# Gripping the Final Helices of a Symbiodinium ATP-Grasp Domain

## The surface being covered

The binder lies across the last helices of the target and a loop that sits beside them. This patch is mostly greasy, with an exposed tryptophan and several leucines, and it has polar backbone and charged side chains around its edges. The target is an ATP-grasp domain-containing protein from the alga Symbiodinium, and the sequence shown may be only one domain of it.

Every structure and every binding outcome described here is computed; none has been measured.

Target sequence: MISEYRVYVVRGEIRAVCHYKGPSEGLGALDVTVVEEAVQTLCKSPEGEGLAGFGMDFAVLEEGTCLVEVNDGFSLGKYEGISGQDYTDLLVARWQSLMQSAA

Starting binder: SEIEFIKIPIKLLKNLMKALKAYLEDLEEEEEEEDEENEKLKRLIRKLYKAVKEEAEEAEELAKEIEKNGVDDEDLEERKKSFKRLGDALGKLQ

Predicted complex (target, then binder):
Amino acid sequence: MISEYRVYVVRGEIRAVCHYKGPSEGLGALDVTVVEEAVQTLCKSPEGEGLAGFGMDFAVLEEGTCLVEVNDGFSLGKYEGISGQDYTDLLVARWQSLMQSAA
Amino acid sequence: SEIEFIKIPIKLLKNLMKALKAYLEDLEEEEEEEDEENEKLKRLIRKLYKAVKEEAEEAEELAKEIEKNGVDDEDLEERKKSFKRLGDALGKLQ
């Protein structure tokens, strides 16, 4: 494992890409195309349609960028690199989606 | 269980308090330029922070009541309605 990133997504839009471990340049650089494809795939899936606000943790390996985990927005912490506004938008979206499914 | 239905929203409400505080702090760093719309947004965020805090406190009290005395369906339904009203109010930020 070369590097780790957390990607914050709100209603299908990437709002922040936060590096938090390892080198962020060279071999540790995140493949944004892999990230964008993973976001679209999740948002179109049954598991992702109801989340609205969530995080995706990626690791960069020698063989490339890999999705490691999807983090539900309700428990998602704020890393440095996401603005207060974008983090608020994420949690508001998750609150609203949670209330819709509870109806 | 009924208690889990309340605990997930409580955790999200507490994170929303942190998020709203961070949002307000970002806006205060921009305060060198006075802007009426910026001031209106800060007032809205402070109002929403208070509302989120109160909702979290009410939800925590209900969770304790459920653990001690079991669920009252009317109290649970009132809480769900309050949760939805808060969602509409939070939507004003978007």
């Amino acid at each position: 494992m070369i590097s780790e990133y957390r990607v914050y997504v709100v209603r299908g839009e990437i709002r922040a890409v936060c590096h938090y471990k390892g080198p962020s340049e060279g071999l540790g650089a995140l493949d944004v195309t892999v990230v964008e494809e993973a976001v679209q795939t999740l948002c179109k899936s049954p598991e992702g349609e109801g989340l609205a606000g969530f995080g995706m943790d990626f690791a960069v390996l020698e063989e490339g960028t890999c999705l490691v985990e999807v983090n539900d927005g309700f428990s998602l912490g704020k890393y440095e690199g996401i603005s207060g506004q974008d983090y608020t938008d994420l949690l508001v979206a998750r609150w609203q989606s949670l209330m819709q499914s509870a109806a | 269980s009924e208690i889990e239905f309340i605990k997930i929203p409580i955790k999200l409400l507490k994170n929303l308090m942190k998020a709203l505080k961070a949002y307000l702090e970002d806006l205060e760093e921009e305060e060198e330029e006075e802007d009426e719309e910026n001031e209106k947004l800060k007032r809205l965020i402070r109002k929403l922070y208070k509302a989120v805090k109160e909702e979290a406190e009410e939800a925590e009290e209900l969770a304790k009541e459920i653990e001690k005395n079991g669920v009252d369906d009317e109290d649970l339904e009132e809480r769900k309605k309050s949760f939805k009203r808060l969602g509409d109010a939070l939507g004003k930020l978007q």

The binder is a 94-residue miniprotein that makes contact through two helices. On its long first helix, Phe5, Ile8, Pro9, Leu12, Leu13 and Leu16 cover a greasy strip formed by the target's Phe74, Leu91, Trp95, Leu98 and Ala102. Further along, the binder's Ala19, Tyr23 and Asp26 reach the target's Gly84 to Thr88. The binder's third helix adds Phe83, Leu86, Gly87 and Leu90 around the target's Trp95. Each round tries a few swaps together on the incumbent, the best design so far.

## The two ends of the first helix

Round 1 combines p.Leu20Gln, p.Tyr23Asp and p.Lys84Ile. The modeled complex suggests that this trio loosens binding to the target by a wide margin compared with the incumbent. In the incumbent, the binder's Tyr23 lies against the target's Gly84, Gln85 and Thr88, Lys84 rests on Ala103, and Leu20 only grazes Thr88. The model can't place the new version with confidence, so its contacts are unknown. One plausible factor is that Asp23 is too small and too polar to replace a broad aromatic ring. The starting design remains the incumbent.

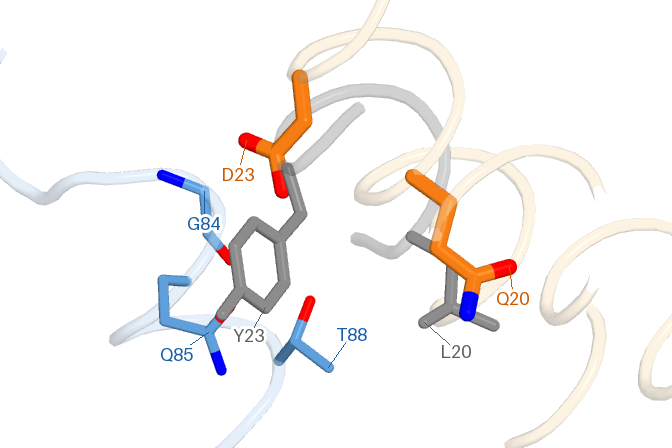
The binder's p.Tyr23Asp and p.Leu20Gln near the target's Gly84, Gln85 and Thr88, with the old side chains in gray, the new ones in orange and the target in blue. Here and below, any dashes link polar atoms that lie close in one sampled model; the discussion ignores those that don't recur across predictions.

Round 2 brings in p.Phe5Glu, p.Asp26Tyr and p.Leu86Gly. Together they yield a binder predicted to grip the target far less firmly than the incumbent does. Before the change, the binder's Phe5 covers the target's Ala102, Leu86 covers Trp95, and the Asp26 side chain hydrogen-bonds to the backbone of Gly84. Afterward there is no reliable placement to inspect. Two greasy contacts are replaced by a charge and by a residue with no side chain, which probably hurts, though the round can't divide the blame. The incumbent stays.

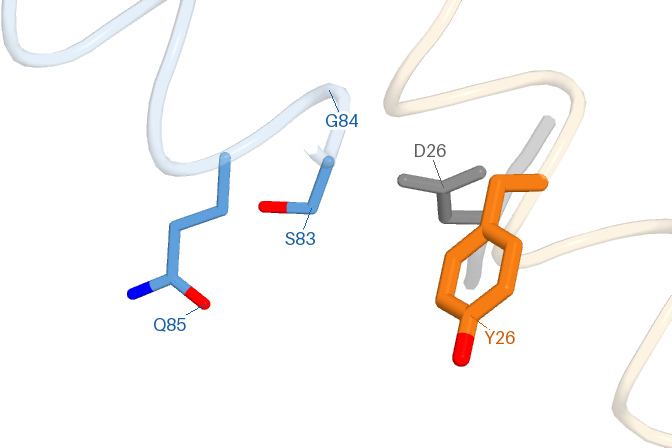
The binder's p.Asp26Tyr, laid onto the earlier design's pose, beside the target's Ser83, Gly84 and Gln85.

Round 3 pairs p.Leu13Phe and p.Ala19Val with p.Phe83Val. Recognition of the target is predicted to be much poorer than in the incumbent. There, the binder's Leu13 touches the target's Trp95, while Ala19 sits against Tyr87 and Thr88, with a backbone hydrogen bond to Thr88. Phe83 lies on Trp95 and Met99. The model offers no trustworthy pose for the variant. The changes in size at these three contact points may be poorly tolerated, but which one matters most is open. Nothing is carried forward.

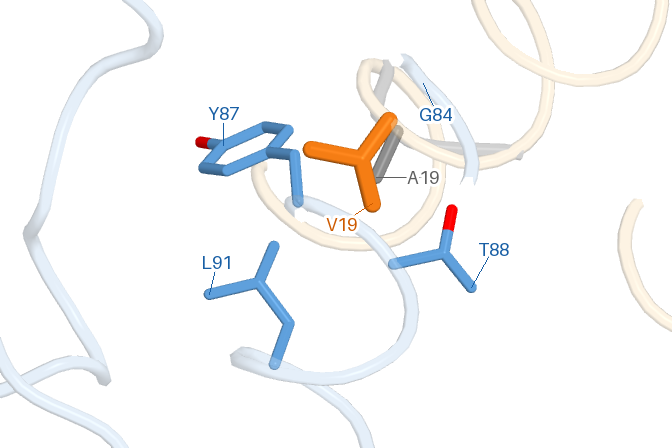
The binder's p.Ala19Val, laid onto the earlier design's pose, near the target's Gly84, Tyr87, Thr88 and Leu91.

Round 4 tests p.Ala19Asn with p.Phe83Asp. Here's my read on the pair: probably a large loss in predicted affinity against the incumbent. This time there is a pose to look at, and the binder has shifted. Its Asn19 leaves the target's Tyr87 and Thr88, and its side chain hydrogen-bonds to the backbone of Phe74, Ser75 and Leu76 instead. Asp83 makes only a glancing contact with Trp95, and Pro9 loses that tryptophan altogether. The new polar contacts apparently don't repay the lost greasy ones, perhaps because a charged Asp83 suits Trp95 badly. The starting design stands.

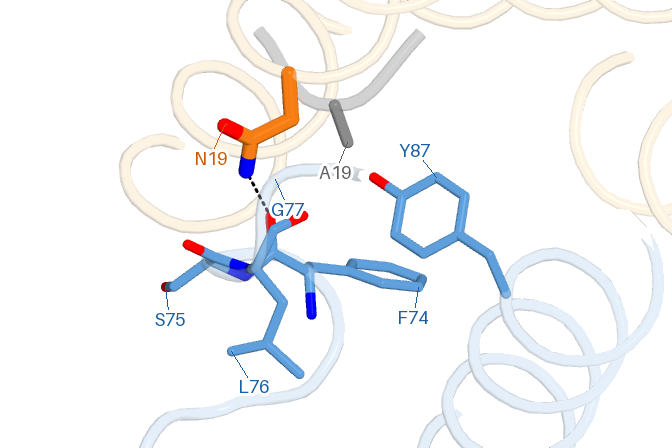
The binder's p.Ala19Asn, with the old binder laid onto the new pose, near the target's Phe74, Ser75, Leu76, Gly77 and Tyr87.

Round 5 sets p.Leu13Phe beside p.Tyr23Asp, both seen earlier in other company. According to the structural model, the pair strongly decreases binding to the target relative to the incumbent. The contacts at stake are the binder's Leu13 on the target's Trp95 and Tyr23 on Gly84, Gln85 and Thr88. Again, the variant can't be placed with confidence. Losing the tyrosine's aromatic surface is a reasonable suspect, but Leu13Phe changes too, so neither can be singled out. The incumbent is unchanged.

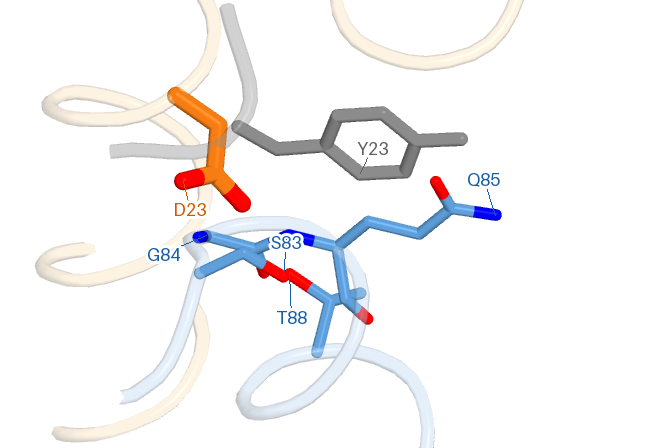
The binder's p.Tyr23Asp, laid onto the earlier design's pose, near the target's Ser83, Gly84, Gln85 and Thr88.

## Around the target's Trp95

Round 6 makes p.Leu12Met and p.Leu86Ser. Binding was evaluated computationally for this pair, which hurt predicted binding relative to the incumbent, though less drastically than the earlier swaps. The binder's Met12 keeps all of Leu12's partners on the target: Phe74, Leu91, Arg94 and Trp95. Ser86 still touches Trp95, while Pro9 no longer does. A small polar serine probably gives Trp95 less greasy cover than leucine, although Met12 may contribute to the loss. The starting design is kept.

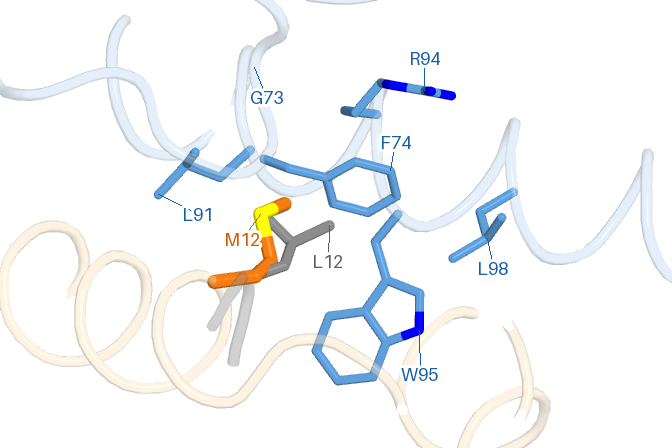
The binder's p.Leu12Met among the target's Gly73, Phe74, Leu91, Arg94, Trp95 and Leu98.

Round 7 puts p.Pro9Met together with p.Phe83Tyr. The modeled complex suggests that the two tighten binding to the target compared with the incumbent. The binder's residue 9 trades the target's Leu98 for Met99 and keeps Trp95. Tyr83 retains everything Phe83 had: Trp95, Met99 and the backbone hydrogen bond to Trp95. Nearby, the binder's Phe5 gains Met99 and Leu16 gains Trp95, while Gly87 loses its backbone hydrogen bond to Gln96. Methionine's long, greasy side chain plausibly suits this patch, but the gain belongs to the pair. Both swaps are carried forward in the new incumbent.

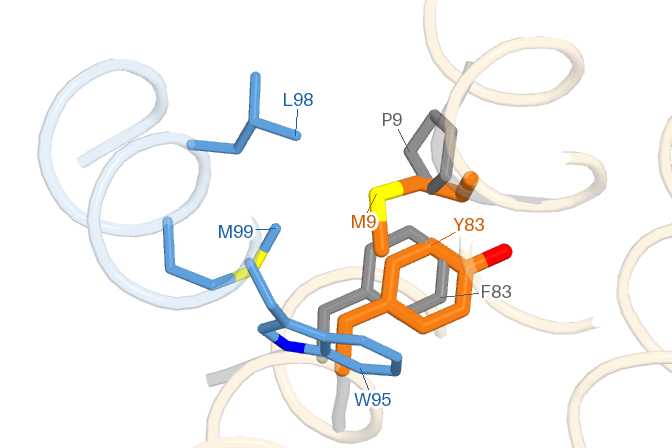
The binder's p.Phe83Tyr and p.Pro9Met around the target's Trp95, Leu98 and Met99.

Round 8 offers p.Glu29Ala and p.Lys84Arg. They yield a binder predicted to grip the target about as firmly as the incumbent. The binder's residue 29 has no steady contact with the target before or after. Residue 84 goes from grazing the target's Met99 to resting on it, with a side-chain hydrogen bond to its backbone. That extra bond brings no visible benefit, possibly because it sits at the edge. The incumbent stays.

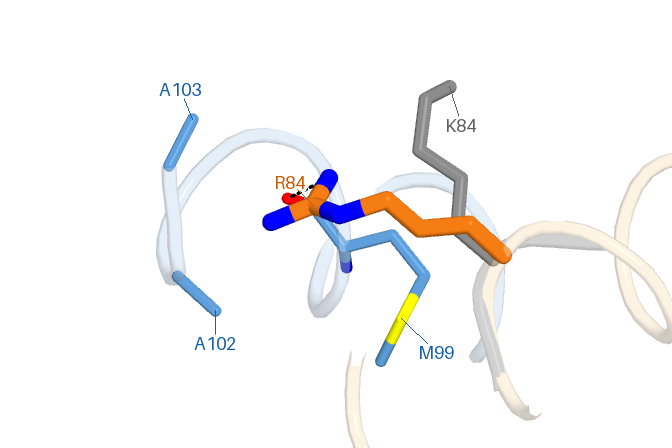
The binder's p.Lys84Arg near the target's Met99, Ala102 and Ala103.

Round 9 enlarges two side chains, with p.Met9Tyr and p.Leu16Phe. Recognition of the target is predicted to be far poorer than in the incumbent. The binder's Tyr9 keeps the target's Trp95 but loses Met99. Phe16 holds Leu91 and Trp95 and adds Val92, yet Leu90 elsewhere on the binder lets go of Val92, and Lys11 loses Phe74. The added bulk may push neighbors aside, and the two swaps can't be separated. Neither is kept.

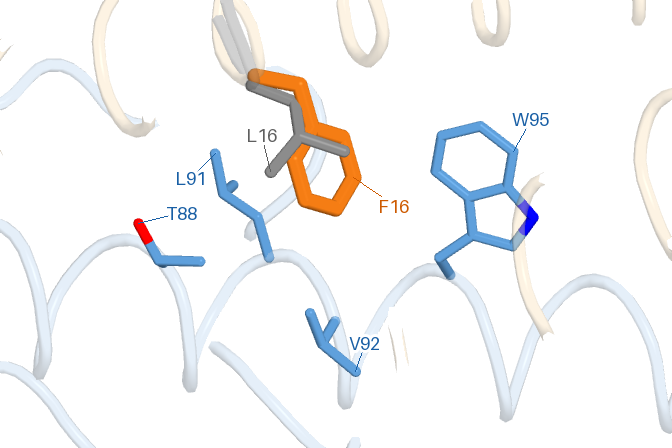
The binder's p.Leu16Phe near the target's Thr88, Leu91, Val92 and Trp95.

Round 10 tries p.Tyr83Trp with p.Gln94Asn. Here's my read on this one: probably no real difference in predicted binding from the incumbent. The binder's Trp83 reproduces Tyr83's contacts with the target's Trp95 and Met99, including the backbone hydrogen bond. Asn94 fades to a glancing touch on Asp89, losing Gln94's hydrogen bond and its contact with Val92, while Gly87 recovers its backbone bond to Gln96. One large aromatic replacing another fits the even result. The incumbent holds.

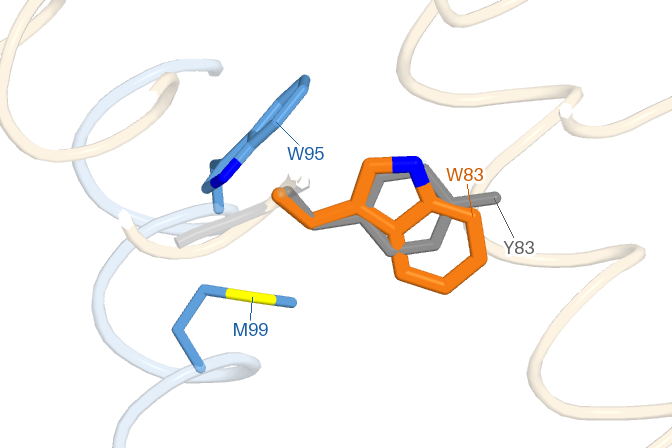
The binder's p.Tyr83Trp beside the target's Trp95 and Met99.

## The greasy core and its rim

Round 11 introduces p.Ile8Val and p.Leu90Lys. According to the structural model, this decreases binding to the target relative to the incumbent. The binder's Val8 still meets the target's Phe74, but Lys90 keeps only Val92 and gives up Trp95. A charged side chain is likely a poor stand-in for leucine in this greasy spot, although the shorter Val8 could also play a part. The incumbent remains.

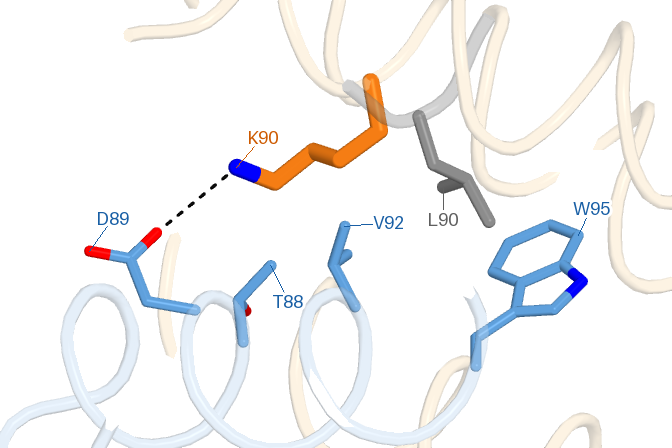
The binder's p.Leu90Lys near the target's Thr88, Asp89, Val92 and Trp95.

Round 12 makes p.Leu16Lys and p.Leu86Phe. Binding was evaluated in the model for both together, and they hurt it badly compared with the incumbent. The binder's Leu16 had covered the target's Leu91 and Trp95, and Leu86 had covered Trp95. The variant has no dependable pose. Placing a positive charge among greasy residues is the likelier problem, but Phe86 isn't cleared. The incumbent stays.

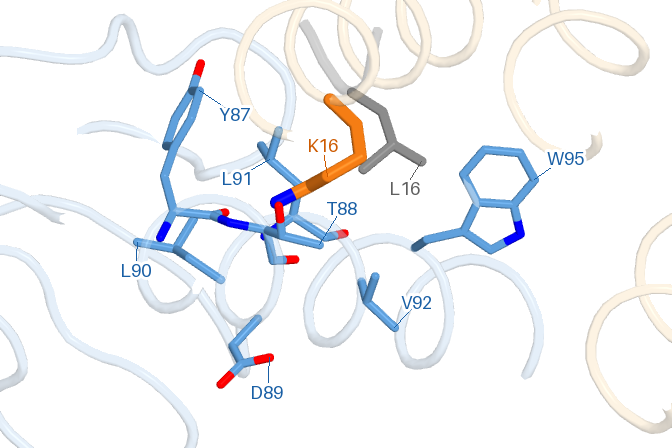
The binder's p.Leu16Lys, laid onto the earlier design's pose, among the target's Tyr87, Thr88, Asp89, Leu90, Leu91, Val92 and Trp95.

Round 13 combines p.Leu12Trp and p.Gln94His. The modeled complex suggests that they loosen binding to the target severely relative to the incumbent. The binder's Trp12 keeps the target's Phe74 and Trp95 but loses Leu91. His94 has no steady contact, and both Phe5 and Met9 come off Met99. Tryptophan is probably too bulky for leucine's place, with His94 a possible accomplice. Neither swap goes forward.

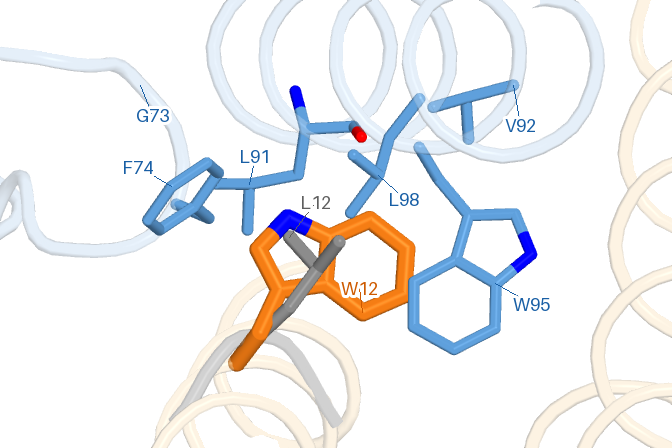
The binder's p.Leu12Trp among the target's Gly73, Phe74, Leu91, Val92, Trp95 and Leu98.

Round 14 changes p.Ile8Met, p.Leu93Tyr and p.Gln94Ser. The result is a binder predicted to grip the target less firmly than the incumbent. The binder's Met8 keeps the target's Phe74 and even adds Leu98. Ser94 touches Asp89 without Gln94's hydrogen bond, Tyr93 finds no steady partner, and Tyr23 loses Thr88. The contacts don't single out a cause. The incumbent is retained.

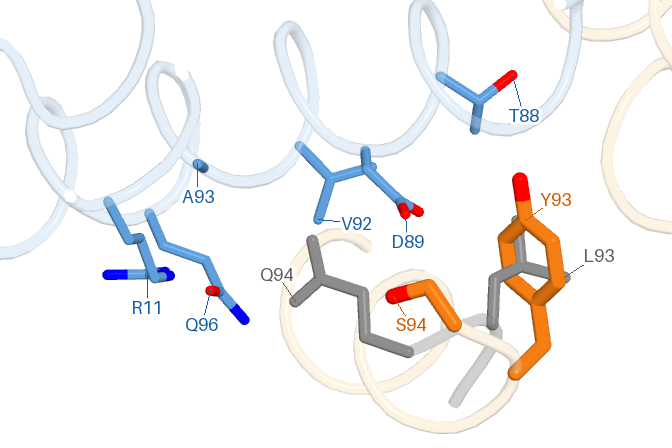
The binder's p.Gln94Ser and p.Leu93Tyr near the target's Arg11, Thr88, Asp89, Val92, Ala93 and Gln96.

Round 15 swaps in p.Tyr23His and p.Tyr83Arg. Recognition of the target is predicted to be much poorer than in the incumbent. The binder's His23 actually gains hydrogen bonds to the target's Thr88 and the backbone of Gly84. Arg83, however, keeps only Met99, losing Trp95 and the backbone hydrogen bond there. Replacing an aromatic with a charged residue beside Trp95 may outweigh the polar gains. Both tyrosines stay.

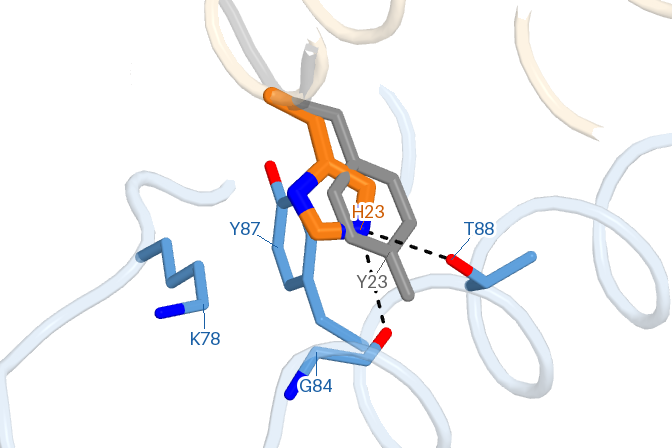
The binder's p.Tyr23His, with the old binder laid onto the new pose, near the target's Lys78, Gly84, Tyr87 and Thr88.

Round 16 brings together p.Leu13Gly, p.Leu16Ile and p.Lys80Met. Here's my read on the trio: probably a gain in predicted affinity over the incumbent. The binder's Gly13 barely meets the target's Trp95, while Ile16 keeps Leu91 and Trp95. Met80 grazes Met99 and Ala102. Phe5 and Met9 both gain Leu98, and Leu12 regains Arg94. Less bulk at position 13 may let its neighbors settle closer, but no swap can be credited alone. All three are carried forward.

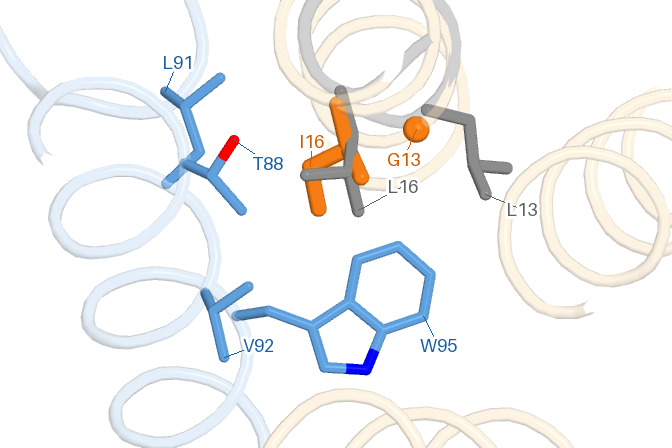
The binder's p.Leu16Ile and p.Leu13Gly near the target's Thr88, Leu91, Val92 and Trp95.

## The overall best design

The round 16 design finishes as the overall best, and it is predicted to bind better than the starting design. It carries p.Pro9Met, p.Leu13Gly, p.Leu16Ile, p.Lys80Met and p.Phe83Tyr.

Final binder: SEIEFIKIMIKLGKNIMKALKAYLEDLEEEEEEEDEENEKLKRLIRKLYKAVKEEAEEAEELAKEIEKNGVDDEDLEERMKSYKRLGDALGKLQ

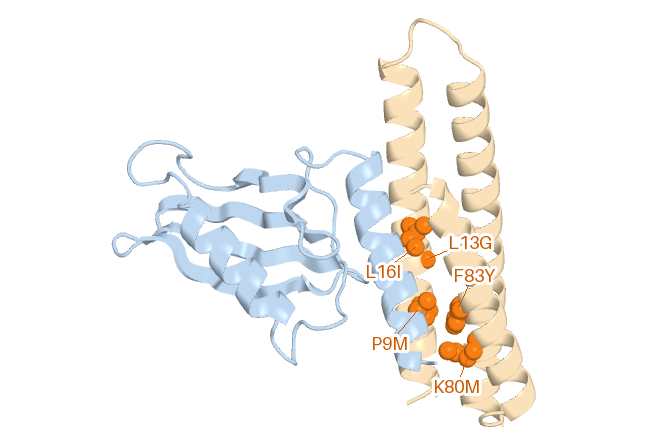
The whole final complex, with the target in pale blue, the binder in pale orange and the side chains that differ from the start as orange spheres.

## What this target wants from a binder

The predictions favor a greasy stripe on the binder's first helix, facing the target's Phe74, Leu91, Trp95, Leu98 and Met99. Leucine at position 12 and leucine or isoleucine at 16 serve it well; the rounds with methionine or tryptophan at 12, or phenylalanine or lysine at 16, all lose ground. Methionine at 9 appears in a gain, tyrosine there in a large loss. Position 13 seems to accept glycine, while both rounds with phenylalanine fare badly.

On the third helix, position 83 favors a large aromatic: tyrosine and tryptophan hold up, while valine, aspartate and arginine appear only in large losses. Leucine remains the safer choice at 86 and 90.

Toward the target's Gly84 to Thr88, the predictions favor keeping a small alanine at 19 and tyrosine at 23. At the rim, swaps at 29 and 84 can be neutral, and new polar contacts there don't guarantee a gain. The main things to avoid are charge facing Trp95 and extra bulk along the first helix. Because every round bundles several swaps, each of these lessons is a lean, not a proof.